The binder covers a surface rich in arginine and lysine, formed by helices and neighbouring loops of an HTH cro/C1-type domain-containing protein from Sphingobacteriaceae. It is an antibody Fv, with residues numbered sequentially along each chain. All structures and binding outcomes here are computed, and none comes from an experiment.

Target: MSKDRKHKRNEHGINVLSKNIRKHRKLKGWTIQQLADKLDLDYSQISRMERGIVNSNVSIIFNIANILEIKAKELLDEDDV

Starting antibody: VH: EVQLVESGGGLIQPGGSLRLSCVVSGFTLSSYPMSWIRQAPGKGLEWVSVIFTDGSTAYADSVKGRFTISRDSSQNTLYLQMNSLRAEDTAVYYCARLFPPDPAWGQGTLVTVSS VL: DIQMTQSPSPLSASVGDRVTITCQASQDIDEFLNWYQQKPGKAPKLLIHDATNLQAGVPSRFSGSGSGTDFTFTISSLQPEDIATYYCQQEFGARLTFGGGTKVEIK

Predicted structure:
């Protein structure tokens, strides 16, 4: 029987998302804890997203964009990252 | 109380295989990224591998293709399968929960690869 | 991989001296840089997380600064119990890396 299978990771995409979450959170003047509270998540979950180690699903991306009051495409913007 | 206990180290000939185990308590293994870190005698710390909460993995170039990190969440146990061992793999191997909020390290298990 | 270049190594100083250790990342890692202390026969102990944040219970003579690629760890007044090897460690991205370590010794 197979053991845990490796999940495919697009490291570039994960890094783009992580840097944009951090950028837009800082533009709001929010701490990691404040963003976590607004999303009903723990500090560690947001911190790991911003460190580029979480392969986030589409729902999470849109939820974060909604909280930050930006369009989801701004979280995926490859220019300033 | 968070505890990590490594086992499975020992003396092995080059080309051999060993499986290291790390039994954790005080937290749910699959809820945290888990890492193996090694330290050759008298040398610095070297990251070996990580398994993330979604099951994805990464490896140092020096071990890629030879080592496999895995976990069994029902037994709260992290594993490192080490194949094609070389003398330069001789080290104390630490099991570690890194990344926020609180890092935790085991005491290490010694692997010696020698003819 | 993100390479971490740590200096000096080794370092000798007298009790009471200000000790400074630097770490340079090969690319921008924001503030995701930790400092560990390791004494012989022991697992590493986290002193400072995310460049500047002192762990609970760690003496205030330890501090860290920096962001981006250049980071500094300081012991403001070296004590005998601070004899150890110190490591920086980056936590940006999937592949962690450590600096080469700085063994701090008393003259």
């Amino acid at each position: 029987m197979s053991k845990d299978r490796k999940h495919k990771r697009n490291e570039h995409g994960i890094n783009v998302l992580s840097k944009n979450i951090r950028k837009h959170r800082k533009l709001k003047g929010w701490t990691i804890q404040q963003l976590a509270d607004k999303l009903d998540l723990d500090y560690s979950q947001i911190s790991r997203m911003e460190r580029g180690i979480v392969n986030s699903n589409v729902s999470i991306i849109f939820n974060i964009a909604n909280i930050l009051e930006i369009k989801a495409k701004e979280l995926l913007d490859e220019d300033d990252v | 109380e968070v505890q990590l206990v490594e086992s499975g180290g020992g003396l092995i000939q080059p080309g051999g295989s060993l499986r290291l185990s790390c039994v954790v308590s005080g937290f749910t293994l699959s809820s945290y990224p888990m890492s193996w870190i090694r330290q050759a005698p008298g040398k610095g710390l070297e990251w070996v591998s990580v398994i993330f909460t979604d099951g994805s993995t990464a490896y140092a170039d020096s071990v890629k293709g030879r080592f496999t990190i895995s976990r069994d969440s029902s037994q709260n146990t992290l594993y490192l399968q080490m194949n094609s061992l070389r003398a330069e793999d001789t080290a104390v191997y630490y099991c570690a929960r890194l990344f926020p909020p609180d890092p935790a390290w085991g005491q290490g298990t010694l692997v010696t690869v020698s003819s | 991989d993100i390479q971490m270049t740590q200096s000096p190594s080794p370092l000798s100083a007298s009790v009471g001296d200000r000790v400074t250790i630097t770490c340079q990342a090969s690319q921008d890692i924001d503030e995701f840089l930790n400092w560990y202390q390791q004494k012989p026969g022991k697992a590493p102990k986290l002193l400072i997380h995310d460049a500047t944040n002192l762990q609970a219970g760690v003496p205030s003579r330890f501090s860290g600064s920096g962001s981006g690629t250049d980071f500094t760890f300081t012991i403001s007044s070296l004590q005998p119990e601070d004899i150890a090897t110190y490591y920086c460690q980056q936590e940006f991205g999937a592949r962690l890396t450590f600096g080469g370590g700085t063994k701090v010794e008393i003259k």

What happens with heavy-chain P101R/D102P? In CDR-H3, Pro101 grazes the target's Ser44 and Arg48, while Asp102 makes no lasting contact.

Prediction: The mutant binds worse than the starting design. It has no reliable modelled pose, so its contacts are unknown. Adding an arginine and removing an acid near the target's Arg48 may cause repulsion, and moving a proline could reshape the loop.

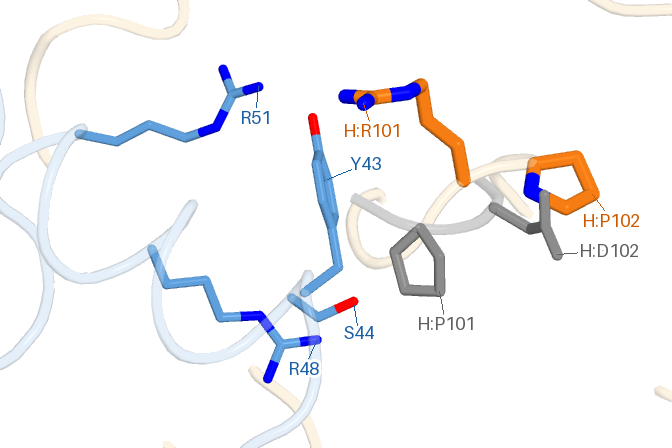
Heavy-chain P101R/D102P overlaid on the earlier pose near target Ser44 and Arg48, with old side chains gray, new ones orange and target residues blue. Dashes in these pictures mark polar contacts in a single prediction; a bond that most other predictions lack is treated as absent in the text.

How does the starting design respond to heavy-chain Y59H with light-chain D30L/E91D? Tyr59 has no steady contact, Asp30 packs against and forms a salt bridge with the target's Arg22, and Glu91 pairs with its Arg51.

Prediction: These mutations weaken binding, and no dependable pose emerges. Leucine cannot form a salt bridge, and the shorter aspartate may fall short of Arg51, though neither mutation is tested alone.

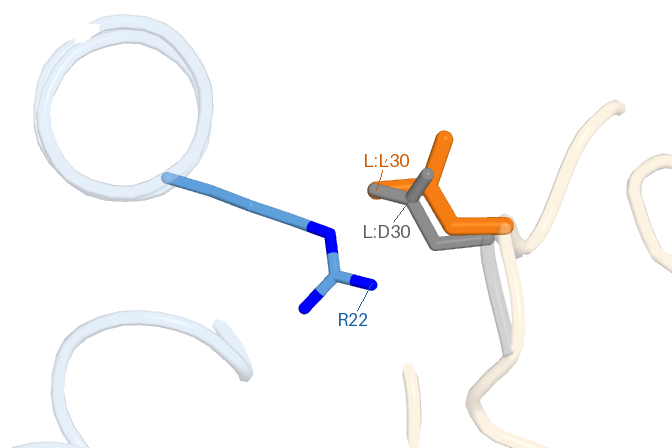
Light-chain D30L overlaid on the earlier pose beside target Arg22.

What about heavy-chain F52D with light-chain D50E? Phe52 in CDR-H2 rests on the target's Arg9 and Ile53, and Asp50 in CDR-L2 forms a salt bridge with its Arg51.

Prediction: A weaker binder is expected, with its placement uncertain. Aspartate is probably a poor neighbour for nonpolar Ile53, and the longer glutamate may fit less well beside Arg51.

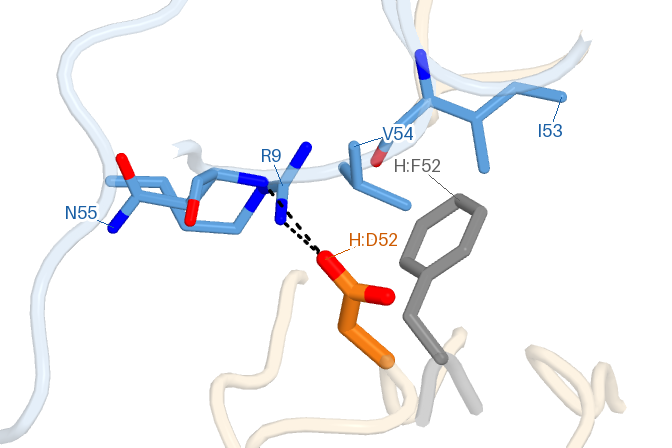
Heavy-chain F52D with target Arg9, Ile53, Val54 and Asn55.

How does heavy-chain F99I with light-chain F92H fare? Phe99 in CDR-H3 lies against the target's Ile53, and Phe92 in CDR-L3 against its Lys19 and Arg51.

Prediction: This mutant also binds worse, and the model cannot place it with confidence. Both replacements offer less nonpolar surface, which may loosen the packing. The starting design remains the best so far.

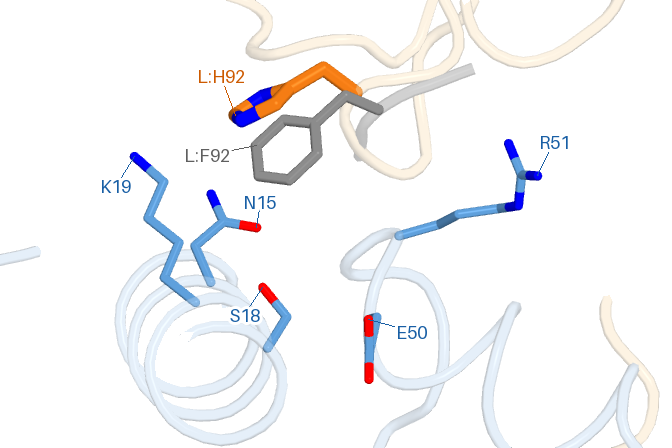
Light-chain F92H overlaid on the earlier pose near target Lys19, Glu50 and Arg51.

What follows from heavy-chain F99Y/P100D? Phe99 packs on the target's Ile53, while Pro100 lies against its Arg51 and makes a backbone hydrogen bond to Arg48.

Prediction: The pair strengthens binding, giving a new best design so far. Tyr99 keeps the Ile53 contact and takes over both the Arg51 packing and the backbone hydrogen bond to Arg48. Asp100 adds a salt bridge with Arg48. Keeping a ring while adding an acid plausibly suits this basic patch, but the two contributions cannot be separated.

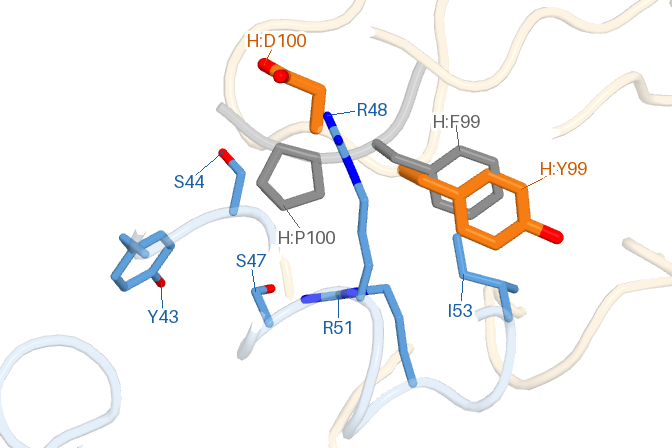
Heavy-chain F99Y/P100D with target Arg48, Arg51, Ile53 and nearby residues.

With that pair carried forward, what does heavy-chain A58S with light-chain E31D/N53T do? Ala58 and Asn53 have no steady contacts. Glu31 now packs on the target's Arg22 and forms salt bridges with Arg22 and Lys26.

Prediction: Binding is about the same, and the mutations are not kept. Ser58 and Thr53 remain out of contact. Asp31 holds the Arg22 salt bridge while light-chain Asp30 picks up Lys26, so the neighbouring acids seem able to share the work.

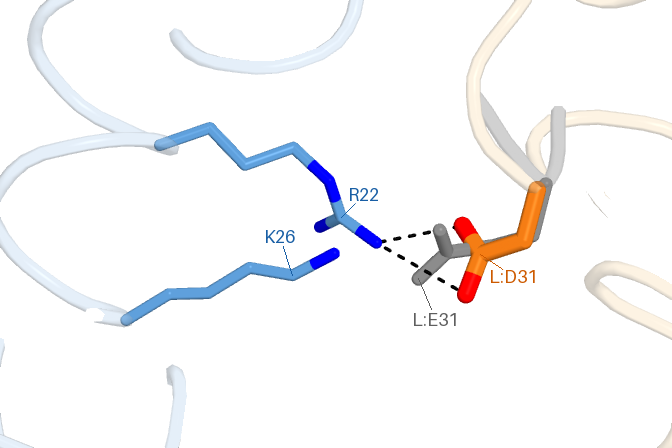
Light-chain E31D with target Arg22 and Lys26.

Does heavy-chain F52Y/T53Q change anything? Phe52 sits against the target's Arg9 and Ile53, and Thr53 has no lasting partner.

Prediction: The mutant binds about as well as the best design so far, which stands. Tyr52 packs as phenylalanine did, Gln53 only brushes the target's Arg48, and heavy-chain Tyr99 loses its Arg51 packing. The added polar groups apparently find little to do.

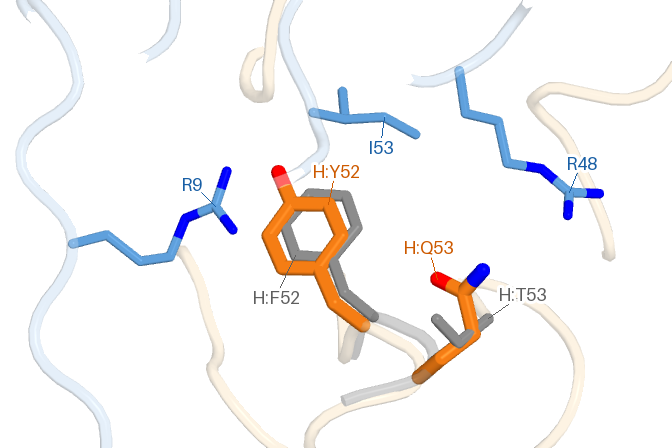
Heavy-chain F52Y/T53Q with target Arg9, Arg48 and Ile53.

What is the effect of heavy-chain F52L/A58G? Phe52 again starts against the target's Arg9 and Ile53, with Ala58 making no steady contact.

Prediction: This is expected to be a stronger binder, and both mutations are carried forward. Leu52 packs on Ile53 alone, and Gly58 stays out of contact. Elsewhere, heavy-chain Asp54 gains a salt bridge with the target's Arg9 and Pro101 settles on its Tyr43, while heavy-chain Ser56 and Tyr99 lose their packing on Arg9 and Arg51, respectively. The smaller leucine may cover Ile53 while freeing Arg9 to meet an acid, although Gly58 could also contribute.

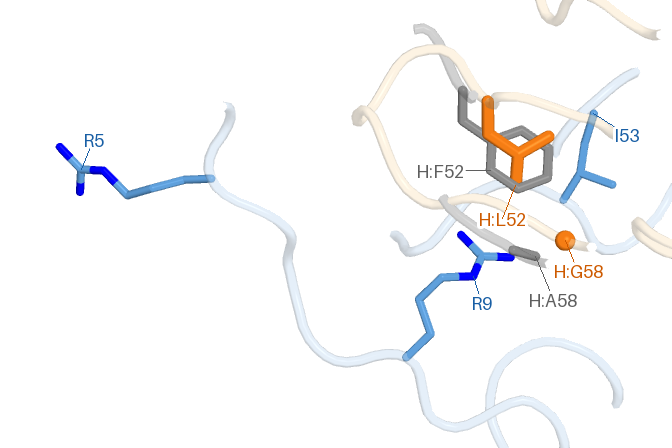
Heavy-chain F52L/A58G with target Arg5, Arg9 and Ile53.

How does heavy-chain G58F/D100T with light-chain G93R compare? Gly58 has no steady contact, Asp100 pairs with the target's Arg48, and Gly93 shares a backbone-to-backbone hydrogen bond with its Arg51.

Prediction: The mutant binds better and becomes the best design so far. Phe58 packs on the target's Glu11. Arg93 keeps the backbone bond and both packs against and hydrogen-bonds to the target's Asn15, despite lying near the like-charged Lys19. Thr100 gives up the salt bridge and merely grazes Ser44 and Arg48. Filling the sites of former glycines may widen the interface enough to offset any cost, but no single mutation can be credited.

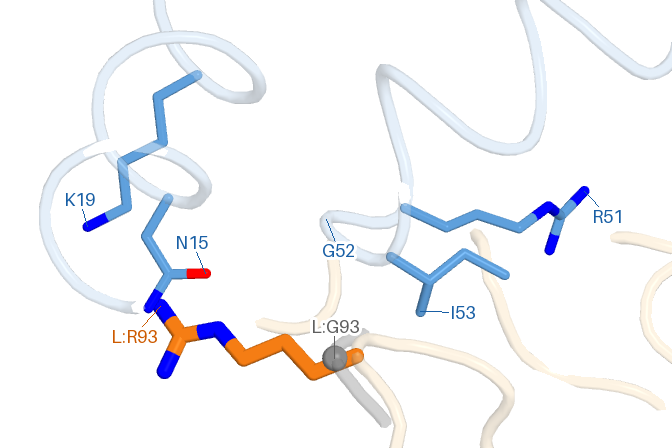
Light-chain G93R with target Asn15, Lys19, Arg51, Gly52 and Ile53.

What does heavy-chain D54G/T100D do to this design? Asp54 forms a salt bridge with the target's Arg9, and Thr100 lightly touches its Ser44 and Arg48.

Prediction: The combination weakens binding. Asp100 regains the Arg48 salt bridge and hydrogen-bonds to Ser44, but Gly54 only skims the target's Arg5. The Arg9 pairing seems to be worth more than the contacts gained at position 100.

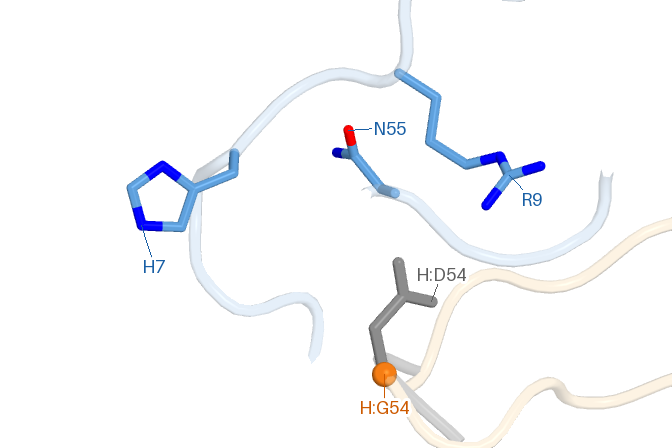
Heavy-chain D54G with target His7, Arg9 and Asn55.

And heavy-chain D54G/T100D/P101Q? Besides Asp54, paired with the target's Arg9, and Thr100, near its Ser44 and Arg48, this replaces Pro101, which rests on its Tyr43.

Prediction: Binding is again worse than in the best design so far. Gln101 still packs on Tyr43 and Asp100 pairs with Arg48, but Gly54 only brushes the target's Lys6 and His7. Heavy-chain Ser31 also loses its backbone hydrogen bond to Arg48. The missing Arg9 salt bridge is a likely cause shared with the previous mutant.

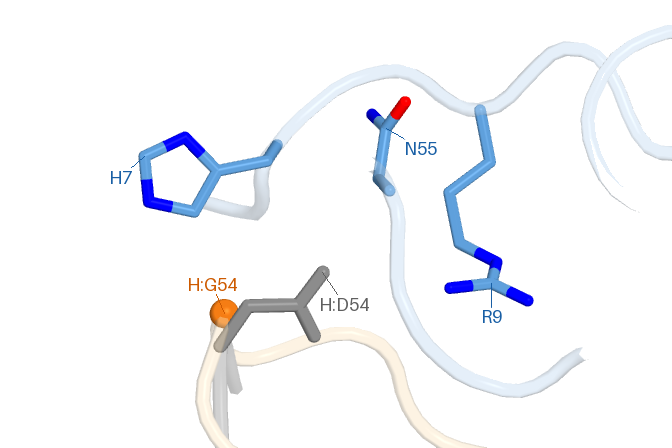
Heavy-chain D54G in this mutant, with target His7, Arg9 and Asn55.

What results from heavy-chain T100D with light-chain F92Y? Thr100 grazes the target's Ser44 and Arg48, and Phe92 packs on its Arg51.

Prediction: Binding is essentially unchanged, so neither mutation is kept. Asp100 bonds with Ser44 and Arg48, but heavy-chain Ser31 loses its Arg48 hydrogen bond, and Tyr92 makes only glancing contact with the target's Lys19, Glu50 and Arg51. Gains and losses may cancel. Since Asp100 is tolerated here, D54G is the likelier culprit in the previous two mutants.

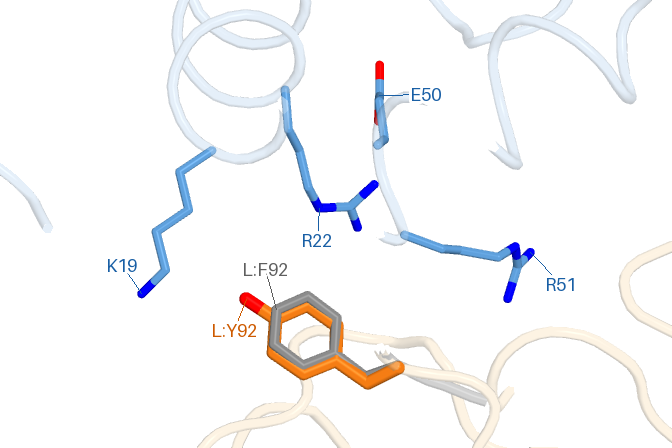
Light-chain F92Y with target Lys19, Arg22, Glu50 and Arg51.

How do heavy-chain F58Y and light-chain F32Y fare together? Phe58 lies on the target's Glu11, and Phe32 in CDR-L1 nestles against its Arg22, Glu50 and Arg51.

Prediction: The mutant is expected to be a weaker binder. Both rings keep their packing, while Tyr58 adds hydrogen bonds to the target's Arg9 and Glu11, and Tyr32 to its Glu50. Light-chain Arg93 also gains contacts with the target's Ser18, Arg51 and Gly52. The contacts do not explain the loss, though stripping water from the hydroxyls may cost more than their bonds return.

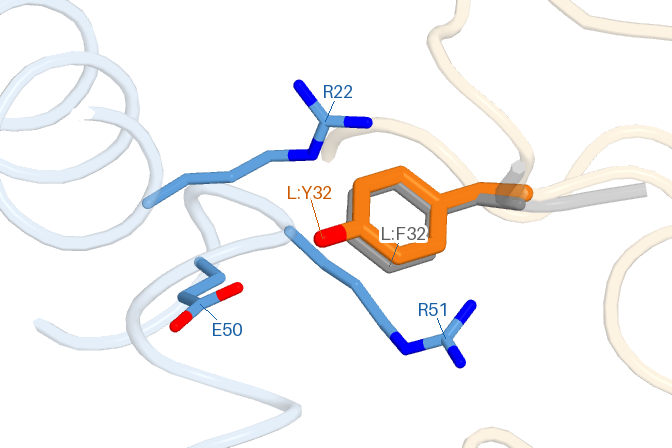
Light-chain F32Y with target Arg22, Glu50 and Arg51.

What happens with heavy-chain D54E and light-chain F32T? Asp54 pairs with the target's Arg9, and Phe32 spans its Arg22, Glu50 and Arg51.

Prediction: This mutant binds far worse. Glu54 preserves the salt bridge, but Thr32 packs only on Arg51. Nearby, light-chain Phe92 loses its Arg51 packing, Glu91 gains a backbone hydrogen bond to Arg51, and Arg93 shifts from the target's Asn15 toward Glu50 and Arg51. Loss of the ring probably unsettles this patch, although F32T is not tested alone.

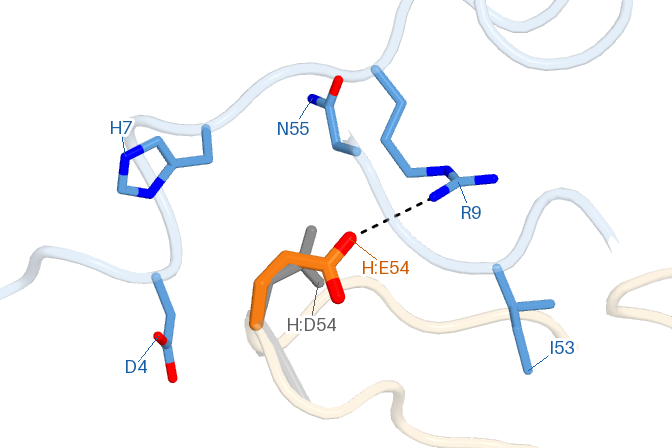
Heavy-chain D54E with target Arg9 and surrounding residues, including His7, Ile53 and Asn55.

What is the effect of heavy-chain T57E/P101Q/D102P? Pro101 packs on the target's Tyr43, while Thr57 and Asp102 have no steady contacts.

Prediction: Binding stays about level, and the mutations are not kept. Glu57 just reaches the target's Lys6, neither Gln101 nor Pro102 holds a contact, and heavy-chain Ser31 loses its Arg48 hydrogen bond. The Tyr43 packing therefore looks dispensable. Tolerance of Pro102 here also points to Arg101 as the problem in the first mutant, though the backgrounds differ.

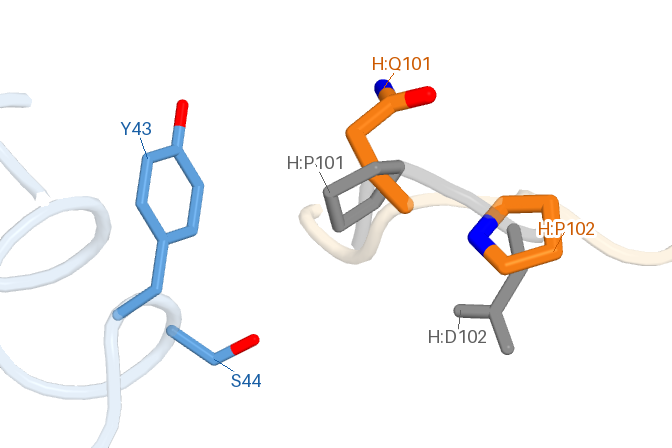
Heavy-chain P101Q/D102P with target Tyr43 and Ser44.

The best design overall is the ninth mutant, which differs from the start by heavy-chain F52L/A58F/F99Y/P100T and light-chain G93R. It is predicted to bind far better than the starting design, and its modelled interface carries moderate confidence.

Final antibody: VH: EVQLVESGGGLIQPGGSLRLSCVVSGFTLSSYPMSWIRQAPGKGLEWVSVILTDGSTFYADSVKGRFTISRDSSQNTLYLQMNSLRAEDTAVYYCARLYTPDPAWGQGTLVTVSS VL: DIQMTQSPSPLSASVGDRVTITCQASQDIDEFLNWYQQKPGKAPKLLIHDATNLQAGVPSRFSGSGSGTDFTFTISSLQPEDIATYYCQQEFRARLTFGGGTKVEIK

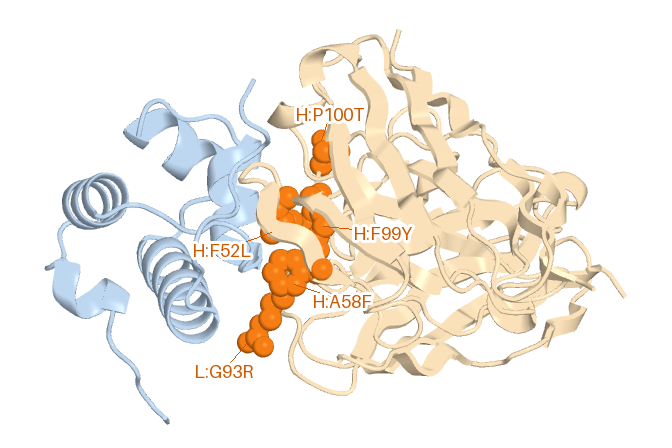
The whole final complex, with the target pale blue, the binder pale orange and side chains that differ from the start as orange spheres.

For this target, the predictions favor acids facing its basic residues: light-chain Asp30 and Glu31 at Arg22 and Lys26, light-chain Asp50 and Glu91 at Arg51, and heavy-chain Asp54 at Arg9. The target's Arg48 is met by backbone hydrogen bonds from heavy-chain Ser31 and Tyr99, and an acid at heavy-chain position 100 appears optional.

They also favor close packing among those charges, with light-chain Phe32 across Arg22, Glu50 and Arg51, light-chain Phe92 on Arg51, and heavy-chain Leu52 and Tyr99 on Ile53. Heavy-chain Phe58 and light-chain Arg93 extend the interface to the target's Glu11 and Asn15.

Because every mutant combines mutations, the warnings are inferences. The predictions argue against shrinking the ring at light-chain position 32, removing the acids at light-chain 30 or heavy-chain 54, and placing an acid at heavy-chain 52 or an arginine at heavy-chain 101. Extra hydrogen bonds do not by themselves make a better predicted binder, as the tyrosines at heavy-chain 58 and light-chain 32 show.